Q: What surface does this 65-residue minibinder cover on its target, a gammaproteobacterial ribulose-5-phosphate 4-epimerase, or possibly one domain of it?

Target: MTEQQLREEMVQIGASLFSRGYATGSAGNLSLLLPDGNLLATPTGACLGELQAQRLSVVTLQGEWISGDKPSKEVTFHRAVYLHNPACKAIVTCTATI

Starting binder: MTIVLYGEVKDWEKALEILDKYYDKIIEDAKNGEYYEGVEIEFDGKKVYIFLDEDGETINIYIKN

Folding the sequences together gives this model.
Amino acid sequence: MTEQQLREEMVQIGASLFSRGYATGSAGNLSLLLPDGNLLATPTGACLGELQAQRLSVVTLQGEWISGDKPSKEVTFHRAVYLHNPACKAIVTCTATI
Amino acid sequence: MTIVLYGEVKDWEKALEILDKYYDKIIEDAKNGEYYEGVEIEFDGKKVYIFLDEDGETINIYIKN
Repeated sequence: MTEQQLREEMVQIGASLFSRGYATGSAGNLSLLLPDGNLLATPTGACLGELQAQRLSVVTLQGEWISGDKPSKEVTFHRAVYLHNPACKAIVTCTATI
Repeated sequence: MTIVLYGEVKDWEKALEILDKYYDKIIEDAKNGEYYEGVEIEFDGKKVYIFLDEDGETINIYIKN
């Protein structure tokens, strides 16, 4: 998939999580691996139901913020998962309600 | 508690159905310590592993081909 297609997919995944009720307010975060090996990640404080494809964060696997809005703090955890699981291409984090 | 859903996924709408089916059950079972050694289930023809992190606050749902 192209980077643009992955950006649109992240927006769709976020909207789906929000509509299902698994993400509320600014809770939850996502990341996807890009073709160049960098991460596409949801920004800190973003509402998953209102993601904007062009504002998504790009971060290296070494933790460098390259572009977009400031990445979610959970990106550190996501980077570790990708490094230990080569087949993993996406991570969804959500917070349980009550 | 935090739920992390990840792994070898091609169709995320189908993968999110794991939450629709198991969300309440998984949270209750985690509070009762049921995932101490992990559990394997099958969903959409794939193996799905459910386990707690050492902090007891993060539930991992890993999808493997």

A: It covers a target strand around Val92, the neighbouring loops, and helices bearing Ile13 and Phe77. The binder's first strand pairs with the target strand, and its first helix lies alongside. All structures and outcomes here are computed, not measured.

Q: What does the substitution M1W do to the starting binder?

A: Predicted affinity decreases. Tryptophan keeps methionine's backbone hydrogen bond to target Ala96, and its ring adds no packing. The contacts leave the decline unexplained.

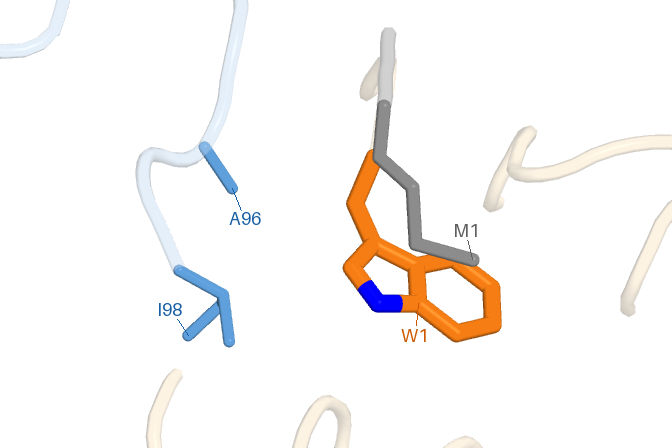
M1W near target Ala96 and Ile98, with the old side chain gray, the new one orange and target residues blue. In every panel, a dashed line is a polar contact in that particular model; the text follows the consensus of the predictions, so the two can differ.

Q: What about D20F, in the first helix?

A: This variant is expected to be a weaker binder. Aspartate forms a salt bridge with target Arg20 and hydrogen bonds with Tyr22. Phenylalanine only rests against these and Leu17, and the strand pairing slips, suggesting that the polar bonds help position the binder.

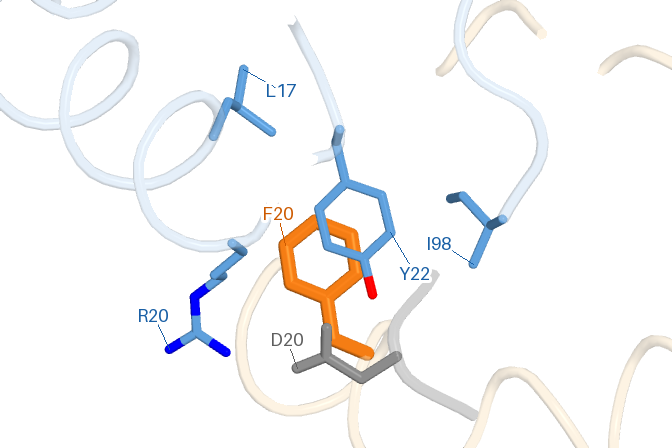
D20F with target Leu17, Arg20, Tyr22 and Ile98.

Q: And Y6D, on the first strand?

A: Predicted binding is greatly reduced. Tyrosine lies against target Val81, Cys88 and Ile91, whereas aspartate just grazes Ala87, and the binder moves. A short, charged side chain probably suits this hydrophobic patch poorly.

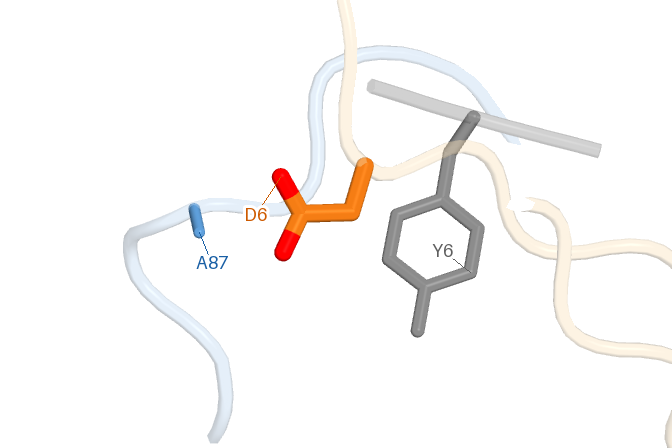
Y6D near target Ala87, with the old binder superimposed on the new pose.

Q: How does E8V fare?

A: Predicted affinity falls. This loop residue trades contact with target Ala87 for Lys89, and binder Glu13 loses its hydrogen bond to target Ser16. Neither change clearly accounts for the result.

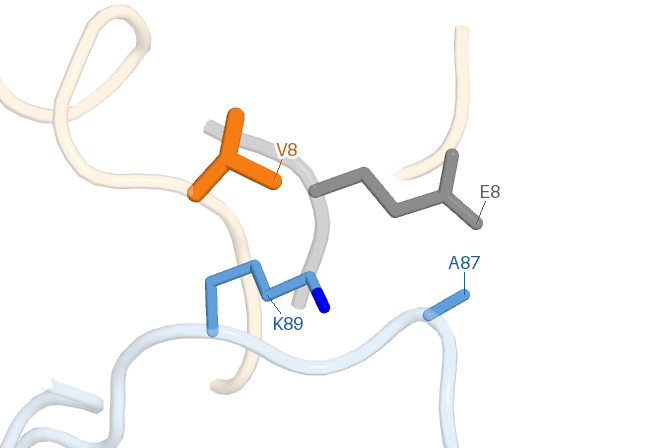
E8V with target Ala87 and Lys89, the old binder overlaid on the new pose.

Q: What happens with Y62W, on the fourth strand?

A: Predicted affinity increases greatly, making this variant the current lead. Tyrosine only brushes target Asn85, while tryptophan settles against Val81, Asn85 and Cys88. The larger ring plausibly extends the patch covered by binder Tyr6. The gain comes despite binder Glu13 losing its bonds to target Ser16 and Arg20.

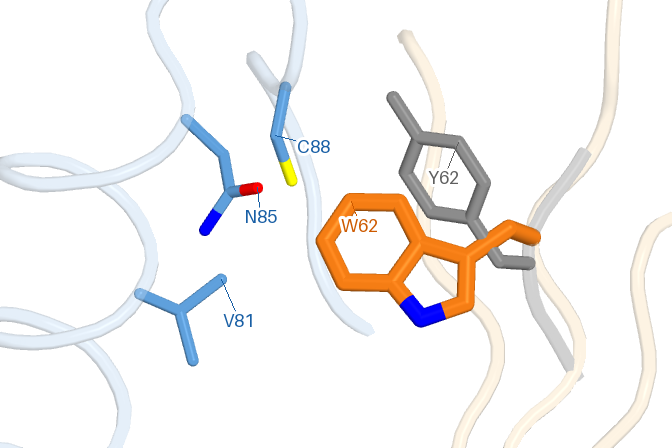
Y62W with target Val81, Asn85 and Cys88.

Q: With Trp62 in place, what does G7M do?

A: Predicted binding is essentially unchanged, so Gly7 stays. Methionine preserves the backbone bonds to target Lys89 and Ala90 and adds packing against Ala90 and Val92. Binder Glu8 and Val9 lose contacts, which may cancel any benefit.

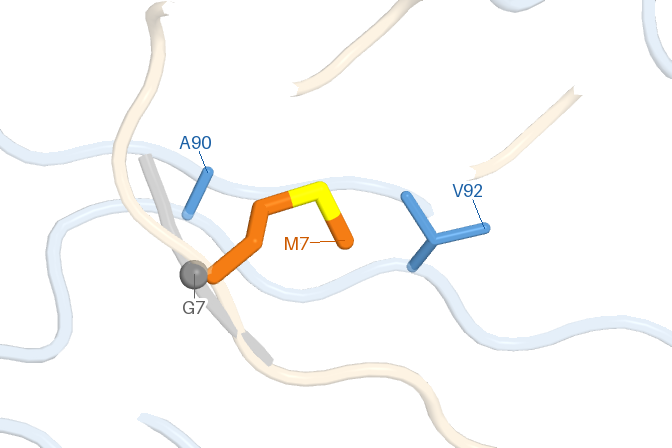
G7M with target Ala90 and Val92.

Q: What about I3H, on the first strand?

A: A much weaker binder is expected. Isoleucine nestles against target Cys94 and pairs with its backbone. The more polar histidine does neither, merely skimming Val92 and Thr93, so it probably disrupts the strand pairing.

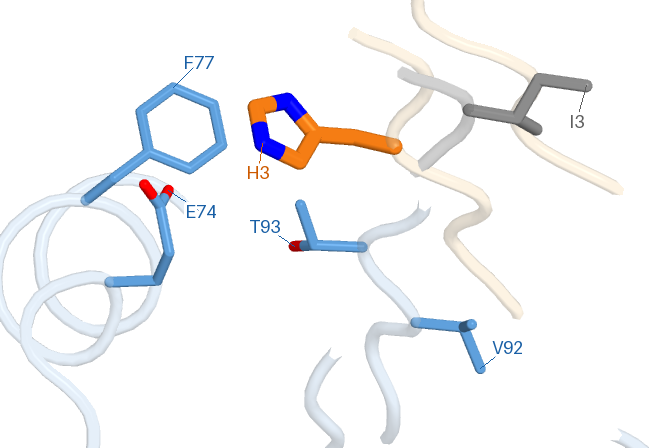
I3H with target Glu74, Phe77, Val92 and Thr93, the old binder superimposed on the new pose.

Q: And I3V at the same position?

A: Predicted affinity drops sharply here too. Valine retains both interactions with target Cys94, but binder Leu16, Asp20 and Tyr23 lose contacts. Isoleucine's extra carbon may help seat the helix, though the local contacts do not explain so large an effect.

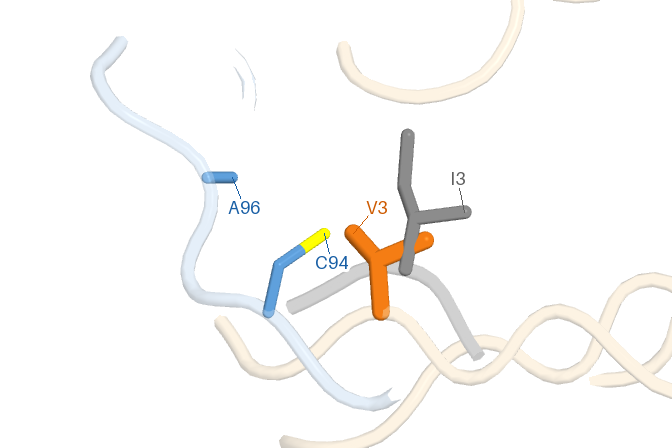
I3V with target Cys94 and Ala96.

Q: What does W62Q do?

A: Predicted binding is reduced. Glutamine gives up tryptophan's contacts with target Val81 and Cys88 and scarcely reaches Asn85. Together with the tyrosine result, this suggests that the site rewards a broad ring system.

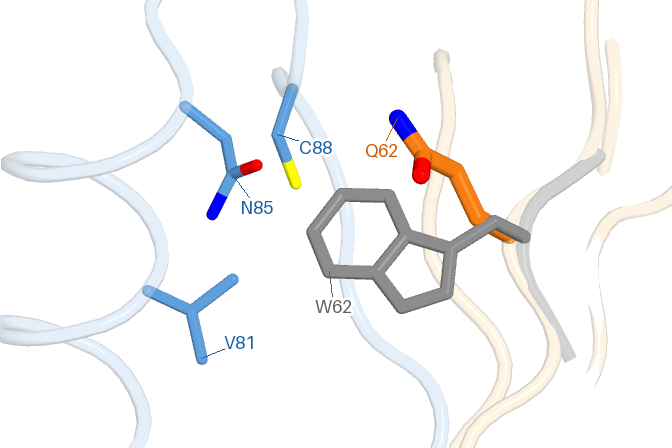
W62Q with target Val81, Asn85 and Cys88.

Q: How about W12K, in the first helix?

A: This is expected to be a far weaker binder. Tryptophan spans target Glu9, Met10, Ile13, Leu32, Ala90 and Val92. Lysine forms a salt bridge with Glu9 and still meets Ile13, but that apparently cannot replace the lost hydrophobic burial.

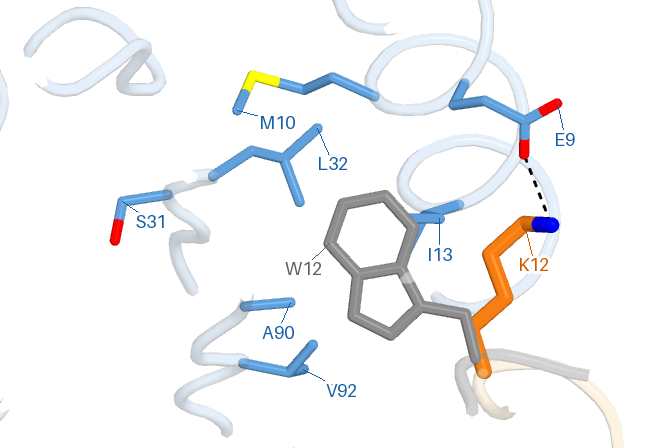
W12K with target Glu9, Met10, Ile13, Ser31, Leu32, Ala90 and Val92.

Q: What comes of D24F?

A: Predicted affinity decreases. Phenylalanine leans on target Ile98, which aspartate hardly reaches, and binder Glu13 regains its polar bonds. However, binder Leu16 loses packing and Tyr23 loses a hydrogen bond to target Thr95, so the ring may unsettle the helix.

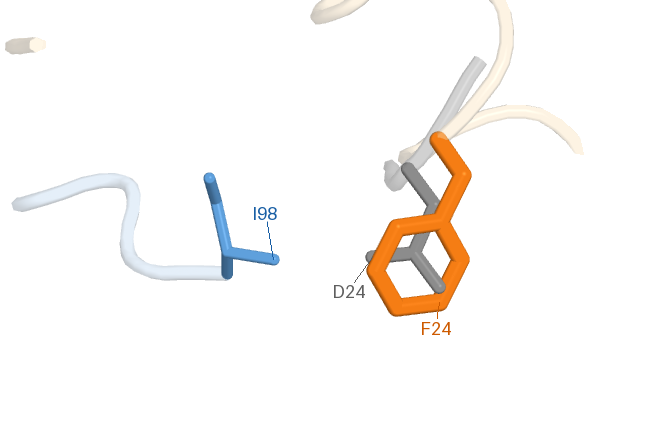
D24F beside target Ile98.

Q: And V9M, at the start of that helix?

A: Predicted binding is strongly reduced. Valine touches target Leu6, Glu9 and Leu32, and methionine swaps Leu6 for Ala90. Binder Trp12 also loses target Glu9, Met10 and Leu32, suggesting that the longer side chain crowds it.

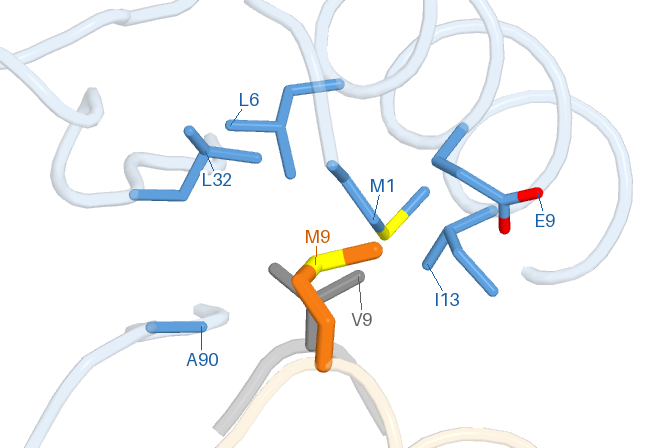
V9M with target Met1, Leu6, Glu9, Ile13, Leu32 and Ala90.

Q: What does V4I do on the first strand?

A: Predicted affinity stays about the same, and Val4 is retained. Isoleucine keeps valine's contact with target Phe77 and also reaches Thr93. The extra carbon seems tolerated without being useful.

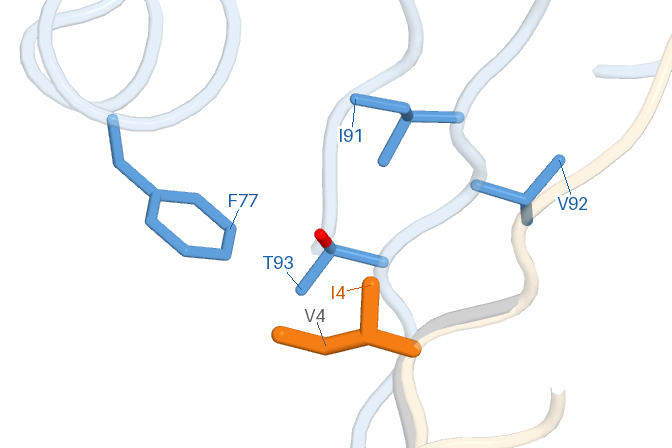
V4I with target Phe77, Ile91, Val92 and Thr93.

Q: What about Y6I?

A: The variant is expected to be a much weaker binder. In the current lead, tyrosine contacts target Phe77, Val81, Cys88 and Ile91. Isoleucine meets only Ala87, and the strand pairing slides out of register. Hydrophobicity alone appears insufficient here.

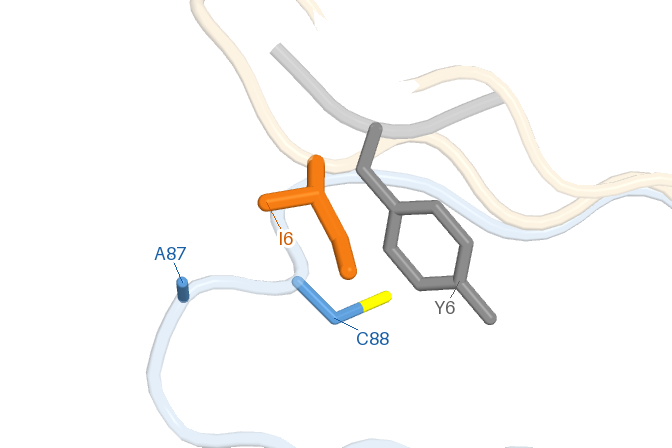
Y6I with target Ala87 and Cys88, the old binder overlaid on the new pose.

Q: And Y6K?

A: Predicted affinity decreases, though less steeply. Lysine keeps target Val81 and Cys88 but loses Phe77 and Ile91, while binder Trp62 also lets go of Val81. Its long chain probably supplies some of the reach that aspartate and isoleucine lack, without matching the ring.

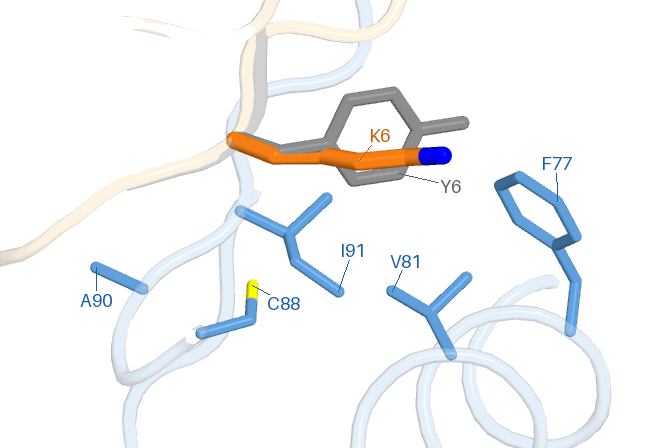
Y6K with target Phe77, Val81, Cys88, Ala90 and Ile91.

Q: How does Y23E fare, in the first helix?

A: Predicted binding is improved, and this variant becomes the current lead. Tyrosine contacts target Tyr22 and Ala96 and hydrogen bonds to the backbone from Thr95 to Thr97. Glutamate lies against Ala96 and Thr97, bonding to both the backbone and side chain of Thr97. Binder Ile3 also gains target Ala96, and binder Ile27 gains Ile98, so the slimmer, hydrogen-bond-accepting side chain may let this loop fit more closely.

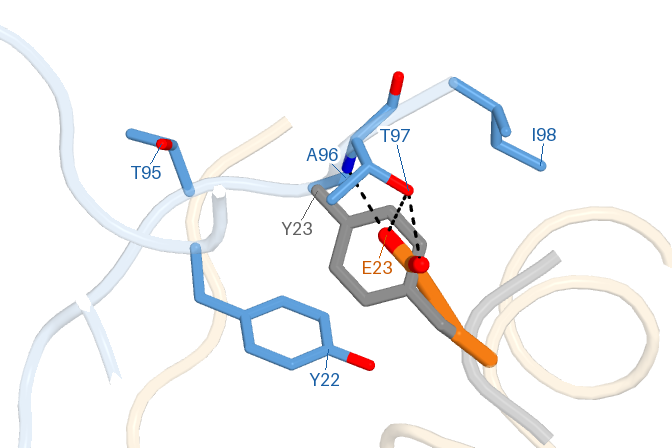
Y23E with target Tyr22, Thr95, Ala96, Thr97 and Ile98.

Q: With Glu23 added, what does L16F do?

A: Predicted affinity decreases markedly. Phenylalanine keeps leucine's contacts with target Ile13, Leu17 and Arg20 and adds Ser16. Yet binder Leu5, Val9 and Trp12 lose packing, as though the bulkier ring wedges the surfaces apart.

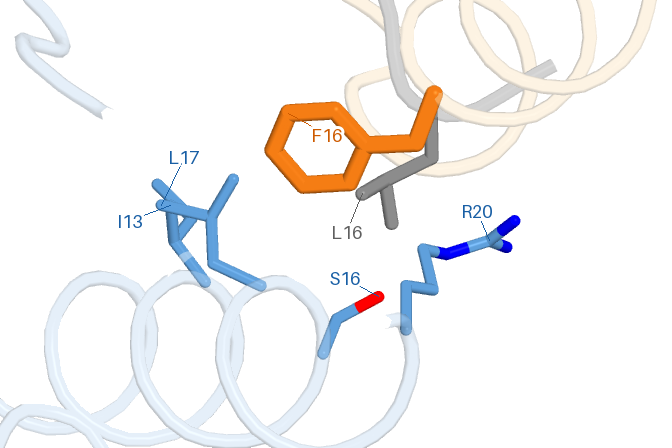
L16F with target Ile13, Ser16, Leu17 and Arg20.

Q: Which design is best overall?

A: The Y62W/Y23E variant is expected to be a much stronger binder than the starting design, and its interface is predicted with confidence.

Final binder: MTIVLYGEVKDWEKALEILDKYEDKIIEDAKNGEYYEGVEIEFDGKKVYIFLDEDGETINIWIKN

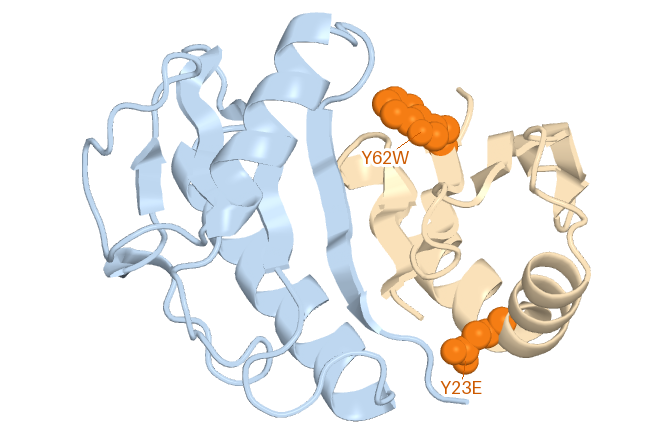
The final complex, with the target pale blue, the binder pale orange and the substituted side chains as orange spheres.

Q: What does this target want from a binder?

A: The predictions favor a strand paired with the target's backbone from Lys89 to Ala96, with binder Ile3 against target Cys94. Large aromatics cover the hydrophobic patches on either side: binder Tyr6 and Trp62 around target Val81 and Cys88, and binder Trp12 over target Ile13, Leu32 and Val92. Beside Trp12, the aliphatic Val9 and Leu16 are preferred to larger replacements. Farther along the helix, acidic side chains are favored, with binder Asp20 engaging target Arg20 and Tyr22, and binder Glu23 engaging target Thr97.

The predictions argue against replacing those aromatics with smaller or charged residues, shortening Ile3 or making it polar, and adding bulk at binder positions 1, 9, 16, 20 or 24. Extra packing at binder positions 4 and 7 brings no clear predicted gain, and new contacts elsewhere seem to help only when the main hydrophobic contacts and the strand pairing survive.